A leucine near the end of a helix lies at the heart of this site on the delta subunit of ATP synthase F1 from Akkermansiaceae. Around it are charged and hydrophobic helical residues and a short loop. The binder is a nanobody, numbered sequentially along its chain rather than by an antibody scheme.

Target sequence: MKISKEVQAQARRLMRLCIGADGLMDESIVRQVADKIAADKPRNYLALLTAFTELVRLECAAHTATITSAVPLTEAEQAAIQAKLNARQAGLNYEWQVDSSLIAGLTVKVGDNVTDASVRTRIEQLTKTL

Starting nanobody: QVQLVESGGGLVRTGGSLRLSCAASGSTSGIDAMKWYRQAPGLQREWIATITNDGDTYYASSVEGRFTGSRENEETVYLYLNNLEPEDTAVYYCEVFSEATDEDYWGQGTQVTVSS

Backbone model:
């Protein structure tokens, strides 16, 4: 779907309303904004909802850690990973996936547009800082 | 530079009402919304309401139905606090983000105390 520059700018302005002073997205505001768009049905509201929903998805992805492992992790293993990641970044949500095609180990993805490369990029940034 | 001044706080009994105001001054042209936060002793600051330049309002679930925000003009908003409970005791702050300066601005806060 082609989204006009005007609709995209409007979506970004609405997204800024949803970000609190702590830099984290507030889900209550997100729901209220989406509900208002759907109720008022302004011109091009479907394009606006599409653009806004994508921005929300990207923001959620920036705060979602996806852990992929060859076999299901135990609750103890999940808690250990969460403790380590929470110490580095507040506000994380966790998704646990199993991919039996993995030979060994696990992959961690945090953020938007990131595969295994986002974990590598963060490791590289820490290495440069050290 | 934006200055924010809250007023209207005070001591009220449970079930009482107050009207808070927030007045902005200075370079206000880059502000799209004014937000209300509160902070009770020993707790983290909590978002409670947002009033946009267009007059749209959004509320935290903890205050929805009891608190009502309104915009007086481009520089002044009100927050009506109704059916107050002791748990509403806090310092109430207004906050804006200015696109012109890319900064957050806060008022000094106004104390609301709700007695049993």
């Amino acid at each position: 779907m082609k989204i006009s520059k005007e609709v995209q700018a409007q979506a970004r302005r609405l997204m800024r309303l949803c970000i609190g002073a702590d830099g984290l997205m507030d889900e209550s505001i997100v729901r209220q904004v989406a509900d208002k768009i759907a109720a008022d049905k302004p011109r091009n509201y479907l394009a606006l909802l599409t653009a806004f929903t994508e921005l929300v998805r990207l923001e959620c992805a920036a705060h979602t850690a996806t852990i992929t492992s060859a076999v299901p992790l135990t609750e103890a293993e999940q808690a250990a990973i969460q403790a380590k990641l929470n110490a580095r970044q507040a506000g994380l949500n966790y998704e646990w996936q199993v991919d039996s095609s993995l030979i060994a180990g696990l992959t961690v993805k945090v953020g938007d547009n990131v595969t295994d490369a986002s974990v590598r990029t963060r490791i590289e940034q820490l290495t440069k800082t050290l | 530079q934006v200055q924010l001044v809250e007023s209207g706080g005070g001591l009220v009994r449970t079930g009482g009402s107050l009207r808070l105001s927030c007045a902005a001054s200075g370079s206000t042209s880059g502000i799209d919304a004014m937000k209300w936060y509160r902070q009770a002793p020993g707790l983290q600051r909590e978002w409670i309401a947002t009033i946009t330049n267009d007059g749209d309002t959004y509320y935290a679930s903890s205050v929805e139905g009891r608190f009502t925000g309104s915009r007086e003009n481009e520089e002044t908003v009100y927050l009506y606090l109704n059916n107050l409970e002791p748990e509403d005791t806090a310092v109430y702050y207004c906050e804006v983000f200015s696109e012109a300066t890319d900064e957050d601005y806060w008022g000094q806060g106004t104390q609301v105390t709700v007695s049993s």

All structures and effects here are computed from models of the interface, not measured.

That leucine is the target's L17. At the start, the binder's K35 hydrogen bonds to the backbone of L17 and I19, and its T52 rests against L17. Framework residues Y37 and W106 meet the target's A21, and W47 meets I29. In CDR2, Y58 lies across the target's Q32, V33 and K36, D56 forms a salt bridge with K36, and the backbone of Y59 hydrogen bonds to Q32. Each variant is compared with its parent, the best design up to that point.

## Positions 35 and 58

K35V with Y58W makes predicted binding much weaker. Valine cannot supply the CDR1 lysine's hydrogen bonds to the target backbone, and tryptophan puts a larger ring against the target's Q32, V33 and K36. The complex cannot be modelled reliably, and either substitution could be responsible.

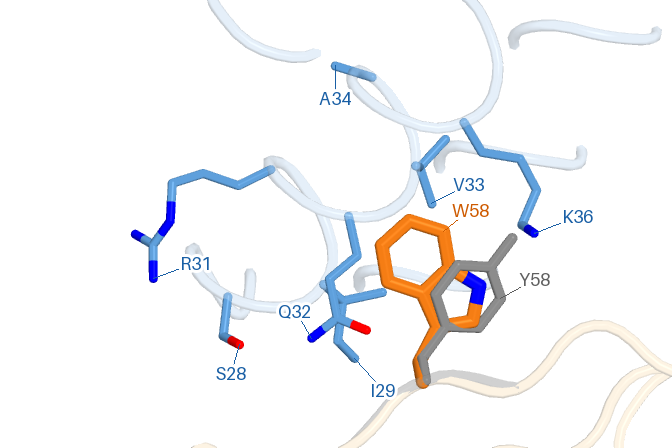
Y58W overlaid on the parent's pose near target Q32, V33 and K36, with the old side chain gray, the new one orange and the target's residues blue. These views use one predicted model apiece and draw its polar contacts as dashes; only those that persist from model to model count as bonds in the text.

## Positions 35, 57 and 58

The predicted effect of K35I, T57F and Y58L is strongly negative. The lysine's amine and the tyrosine's ring both go, while a bulky phenylalanine replaces a threonine that only grazes the target's Q32. No dependable binding mode emerges to tell these changes apart.

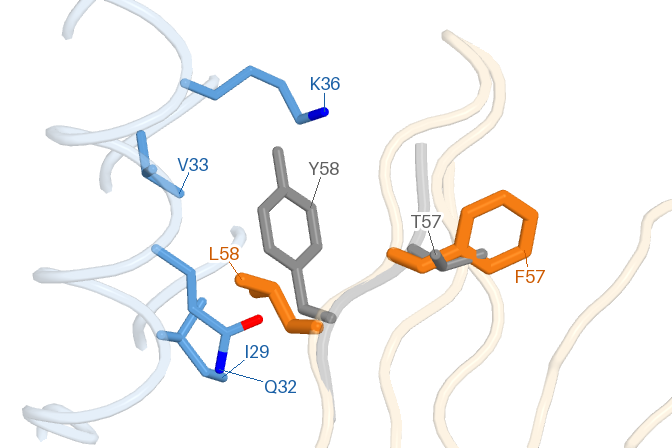
Y58L and T57F overlaid on the parent's pose, beside target I29, Q32, V33 and K36.

## Positions 32, 58 and 59

With D32E, Y58E and Y59E, predicted binding is far weaker. The binder's D32 has only a glancing contact with the target's R13, whereas Y58 covers a partly hydrophobic surface. A carboxylate may suit that surface poorly despite the target's nearby K36, though the placement is too uncertain to confirm this.

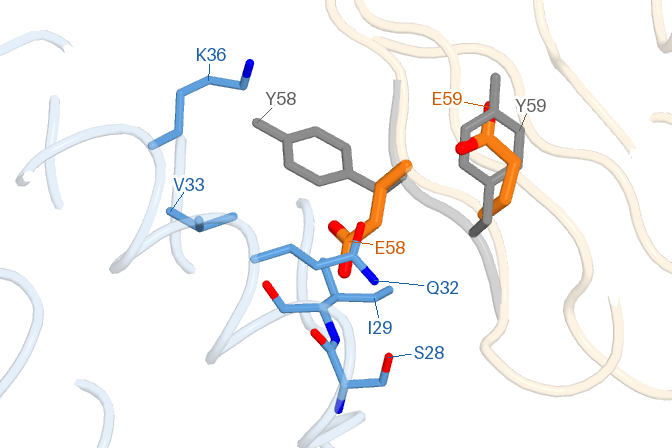
Y58E and Y59E overlaid on the parent's pose, near target Q32, V33 and K36.

## Positions 33, 58 and 59

A33F, Y58L and Y59S together weaken predicted binding. CDR1 gains a ring where alanine just brushes the target's L17, and CDR2 loses both tyrosines. Serine could in principle keep the backbone hydrogen bond of Y59, but the model is too unsure to show what survives.

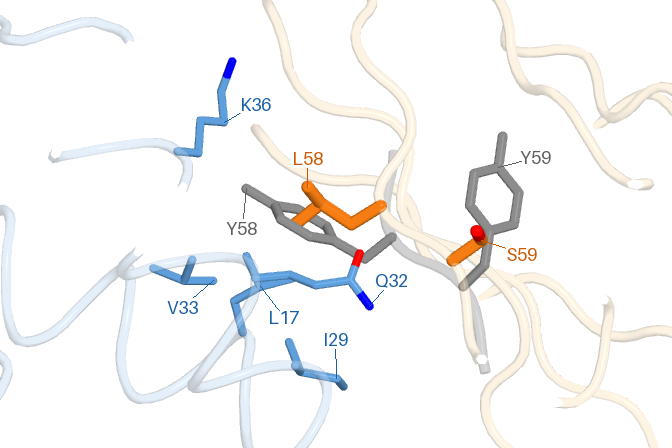
Y58L and Y59S, with target L17, Q32, V33 and K36.

## Positions 32, 34 and 97

Predicted binding is stronger with D32Y, M34I and F97Y, and this variant becomes the parent. Y32 lies against the target's R13 and hydrogen bonds to it, while Y97 in CDR3 meets R16, a contact phenylalanine did not hold. Position 34 has no steady contact before or after. The binder's K35 now also packs against L17, and its D104 forms a salt bridge with R16. Aromatic rings pair well with arginine, a plausible source of the gain, though no substitution is tested alone.

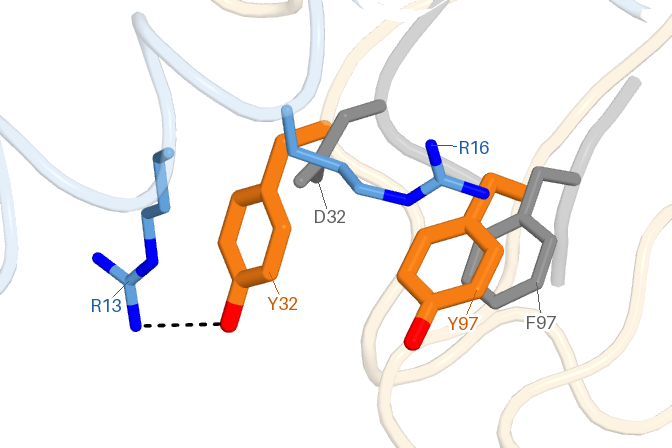
D32Y and F97Y, with target R13 and R16.

## Position 58

Y58S alone has a large negative predicted effect. Serine keeps a hydroxyl but lacks the ring that spans the target's Q32, V33 and K36, and the nanobody no longer finds a credible position. This suggests that the tyrosine's broad surface helps anchor the complex.

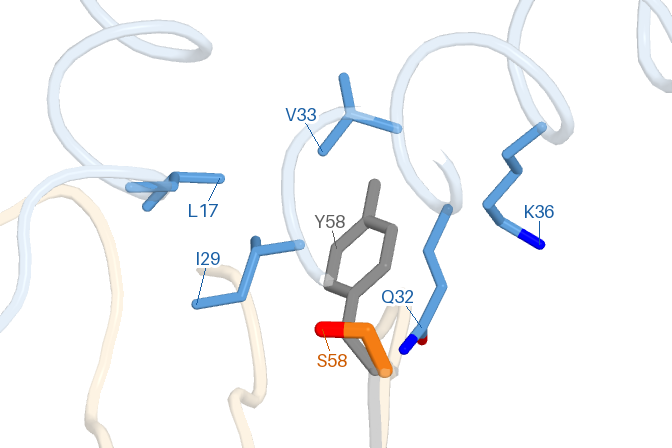
Y58S overlaid on the parent's pose, with target L17, Q32, V33 and K36.

## Position 32

Y32L leaves predicted binding about the same, and the parent stays. Leucine still leans on the target's R13, without the hydrogen bond. Elsewhere, the binder's K35 stops packing against L17, and its D56 is no longer close to the like-charged D40 of the target. Nonpolar contact with R13 seems sufficient in this parent.

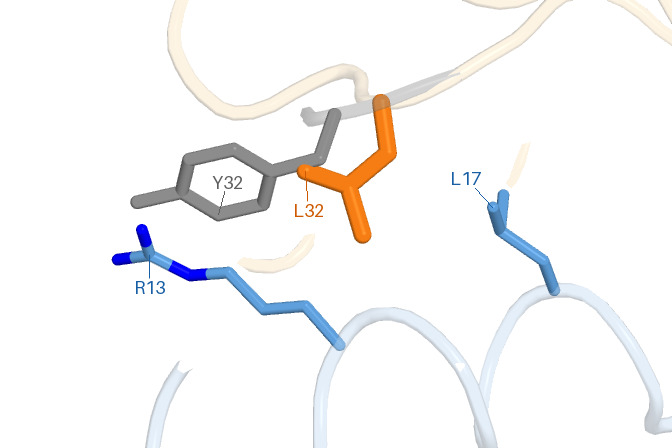
Y32L, with target R13 and L17.

## Positions 32 and 59

Combining Y32G and Y59D makes predicted binding much weaker. Glycine leaves no side chain to meet the target's R13, and aspartate adds a charge where the binder's backbone bonds to the target's Q32. Without a trustworthy model, the loss cannot be assigned to either.

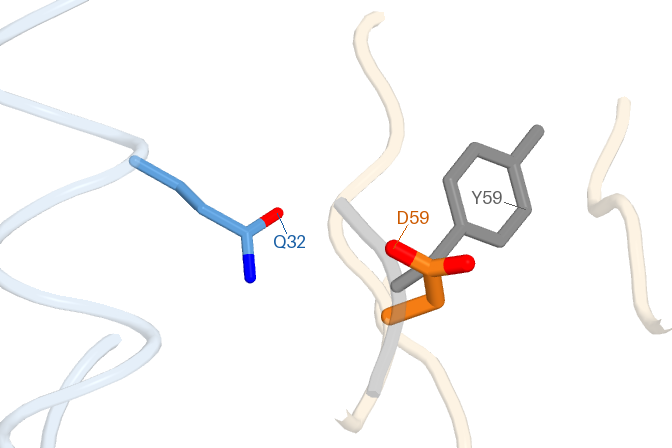
Y59D, with target Q32.

## Position 56

The predicted effect of D56T is neutral, so it is not carried forward. Threonine still contacts the target's K36, giving up both the salt bridge and the unfavorable approach to D40, changes that may cancel. The binder's T50 and E99 also pick up contacts with L17 and R13, respectively.

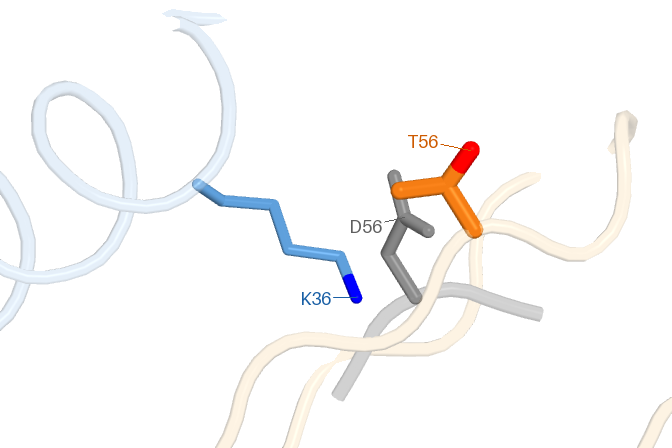
D56T, with target K36.

## Positions 56, 58 and 97

D56Q, Y58N and Y97E give far weaker predicted binding. Polar side chains replace the rings against the target's V33 and R16, and the charge paired with K36 disappears. The placement becomes unreliable, and judging from Y58S, losing Y58 might be enough to cause that.

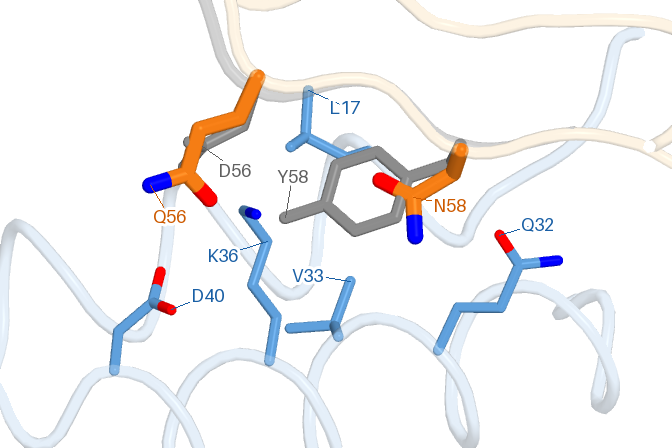
Y58N and D56Q overlaid on the parent's pose, near target Q32, V33, K36 and D40.

## Positions 32, 56 and 58

For Y32P, D56L and Y58I, the predicted effect is negative. All three new side chains are nonpolar, so none can keep the hydrogen bond to the target's R13 or the salt bridge with K36, and proline also constrains CDR1. The model offers no firm arrangement in their place.

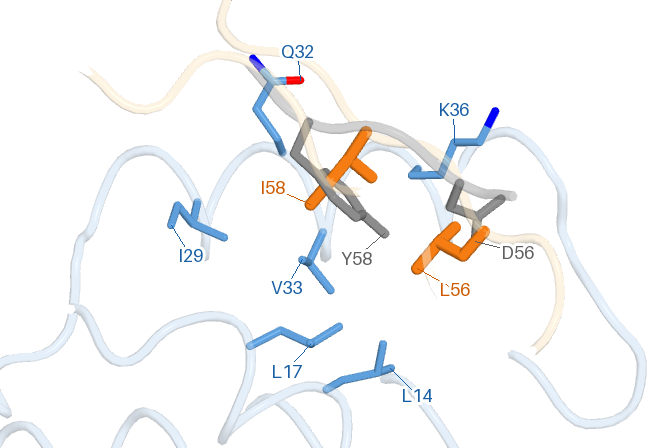
Y58I and D56L, with target L17, Q32, V33 and K36.

## Positions 32, 56 and 97

Predicted binding is weaker with Y32V, D56S and Y97N. The binder's V32 loses the target's R13 and only skims L17, S56 keeps contact with K36, and N97 trades packing against R16 for a hydrogen bond. The binder's D104 loses its salt bridge with R16. New contacts from T52 to L17 and E99 to R16 apparently do not make up for the reduced coverage of the arginines.

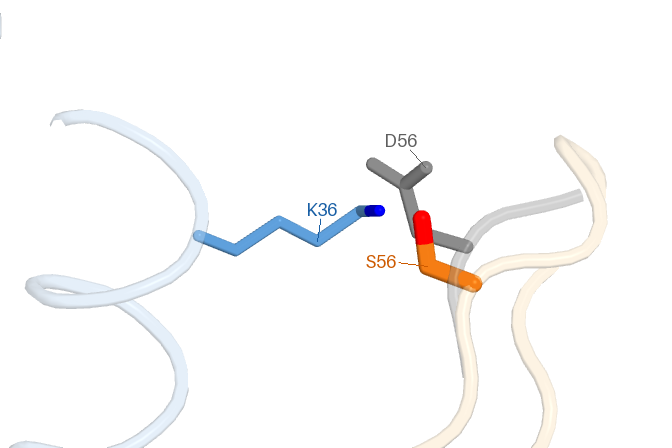
D56S, with target K36.

## Positions 50 and 98

T50A with S98D has a positive predicted effect, and both pass into the new parent. Neither original residue has a steady target contact; afterwards A50 lightly touches the target's L17 and D98 still has none. The visible change is at the binder's Y32, whose hydrogen bond moves from R13 to Q10 as its ring gains contact with Q10 and L14. The benefit seems indirect, perhaps a small reseating of the nanobody.

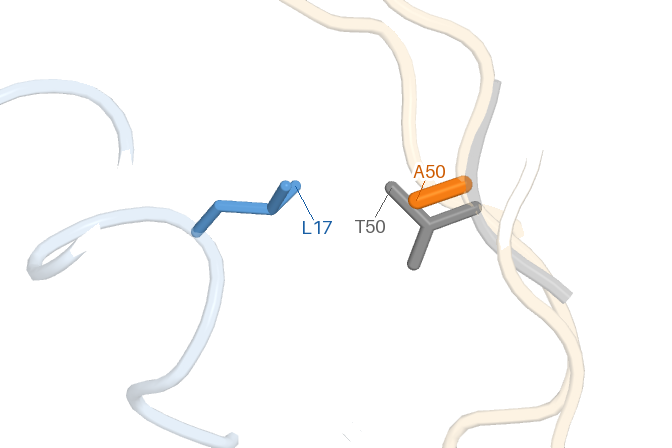
T50A, with target L17.

## Positions 52 and 97

T52W and Y97G make predicted binding much weaker. Tryptophan may crowd the spot where threonine sits lightly beside the target's L17, and glycine removes the ring against R16. Both explanations remain open, since the complex is not modelled with confidence.

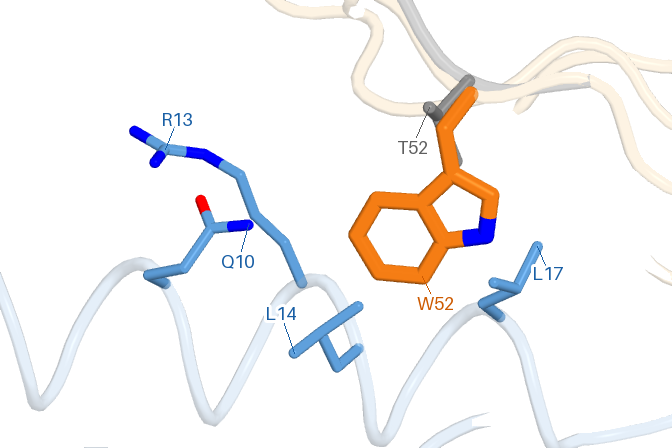
T52W overlaid on the parent's pose, with target Q10, R13, L14 and L17.

## Position 35

K35I on its own strengthens predicted binding and is carried forward. Isoleucine gives up the hydrogen bonds to the backbone of the target's L17 and I19 but stays against the L17 side chain. The binder's W47 now hydrogen bonds to the L17 backbone and meets G20, Y32 reaches L17, and W106 loses A21. A hydrophobic neighbor probably suits the leucine better than a partly buried charge. The earlier loss with K35I may therefore reflect T57F or Y58L, although the parent also differed.

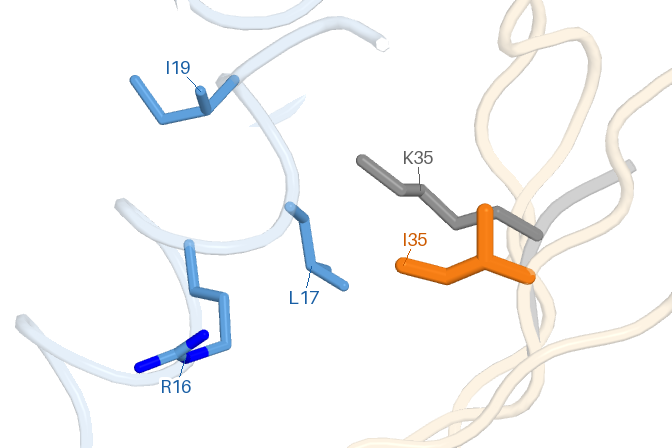
K35I, with target R16, L17 and I19.

## Positions 32, 34 and 97

The predicted effect of Y32E, I34R and Y97W is strongly negative. Glutamate replaces a ring spanning the target's Q10, R13, L14 and L17, arginine takes a position that usually points into a nanobody's core, and tryptophan adds bulk beside R16. The resulting model is too uncertain to separate these risks.

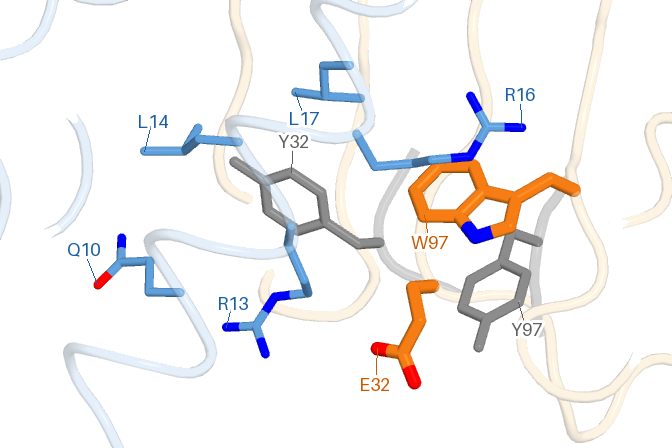
Y32E and Y97W, with target Q10, R13, L14, R16 and L17.

## Positions 35 and 57

With I35D and T57F, predicted binding is far weaker and no convincing complex forms. Aspartate would put a charge against the target's L17, near backbone carbonyls, a likely mismatch. Phenylalanine at 57, where threonine only brushes the target's Q32 and K36, could also contribute.

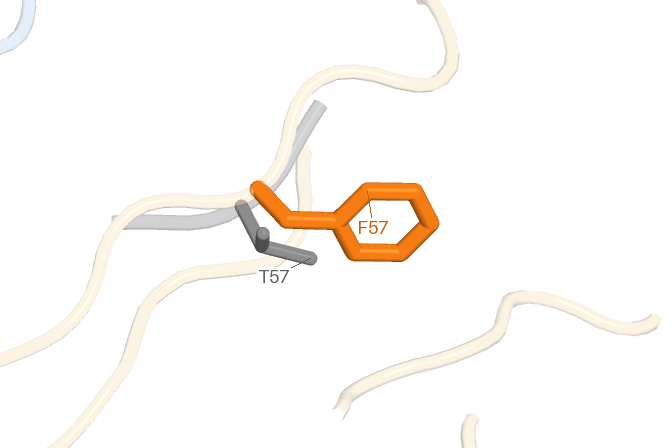
T57F, with no target residue close enough to be drawn.

## Position 32

Y32F leaves predicted binding essentially unchanged, and the parent keeps its tyrosine. Phenylalanine loses the hydrogen bond to the target's Q10 yet still covers Q10, R13, L14 and L17. The packing appears to matter more than the hydroxyl.

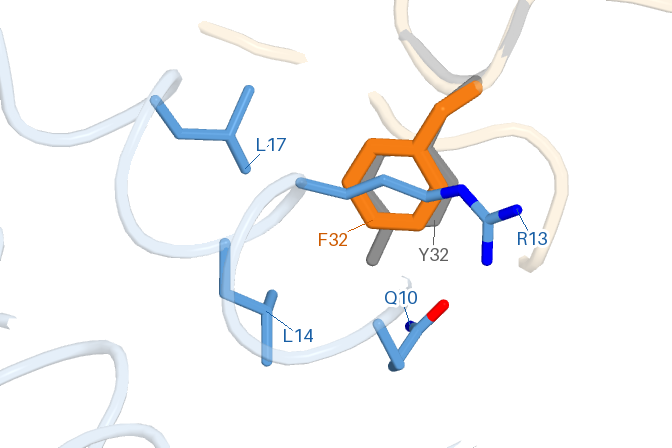
Y32F, with target Q10, R13, L14 and L17.

## What the target favors

The best design carries D32Y, M34I, K35I, T50A, F97Y and S98D. Its predicted binding is much stronger than that of the starting nanobody, and its modelled interface is moderately confident.

Final nanobody: QVQLVESGGGLVRTGGSLRLSCAASGSTSGIYAIIWYRQAPGLQREWIAAITNDGDTYYASSVEGRFTGSRENEETVYLYLNNLEPEDTAVYYCEVYDEATDEDYWGQGTQVTVSS

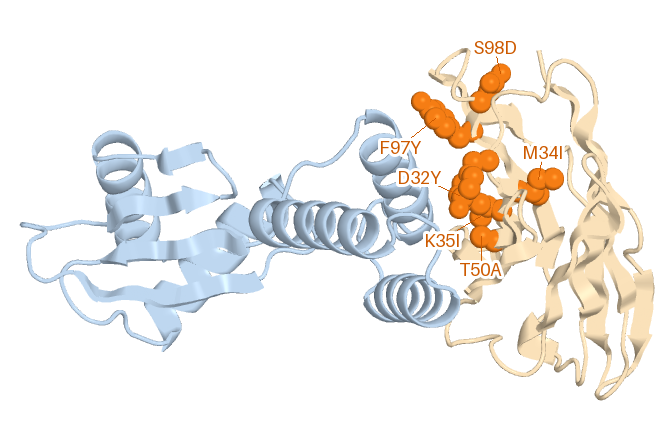
The whole final complex, with the target pale blue, the binder pale orange and side chains that differ from the start as orange spheres.

The predictions favor surrounding the target's L17 with hydrophobic side chains, here the binder's Y32, I35 and Y58, while W47 hydrogen bonds to its backbone. Position 58 is best left as tyrosine across the target's Q32, V33 and K36: every variant that changes it fares worse, though only serine is tested alone. Position 32 needs a sizeable packing surface against R13 and its neighbors, with tyrosine and phenylalanine comparable and leucine adequate in an earlier parent. At 35, isoleucine is preferred to lysine once the other substitutions are in place.

Around this center, the models favor keeping Y97 against the target's R16, E99 in a salt bridge with R13, Y37 against A21 and the Y59 backbone bonded to the target's Q32. Position 56 accepts aspartate or threonine beside K36. The clearest thing to avoid is stripping the ring from 58. Small or acidic residues at 32, a negative charge at 35, loss of the ring at 97 and bulky rings at 52 or 57 also look unfavorable, though that evidence comes from combined substitutions.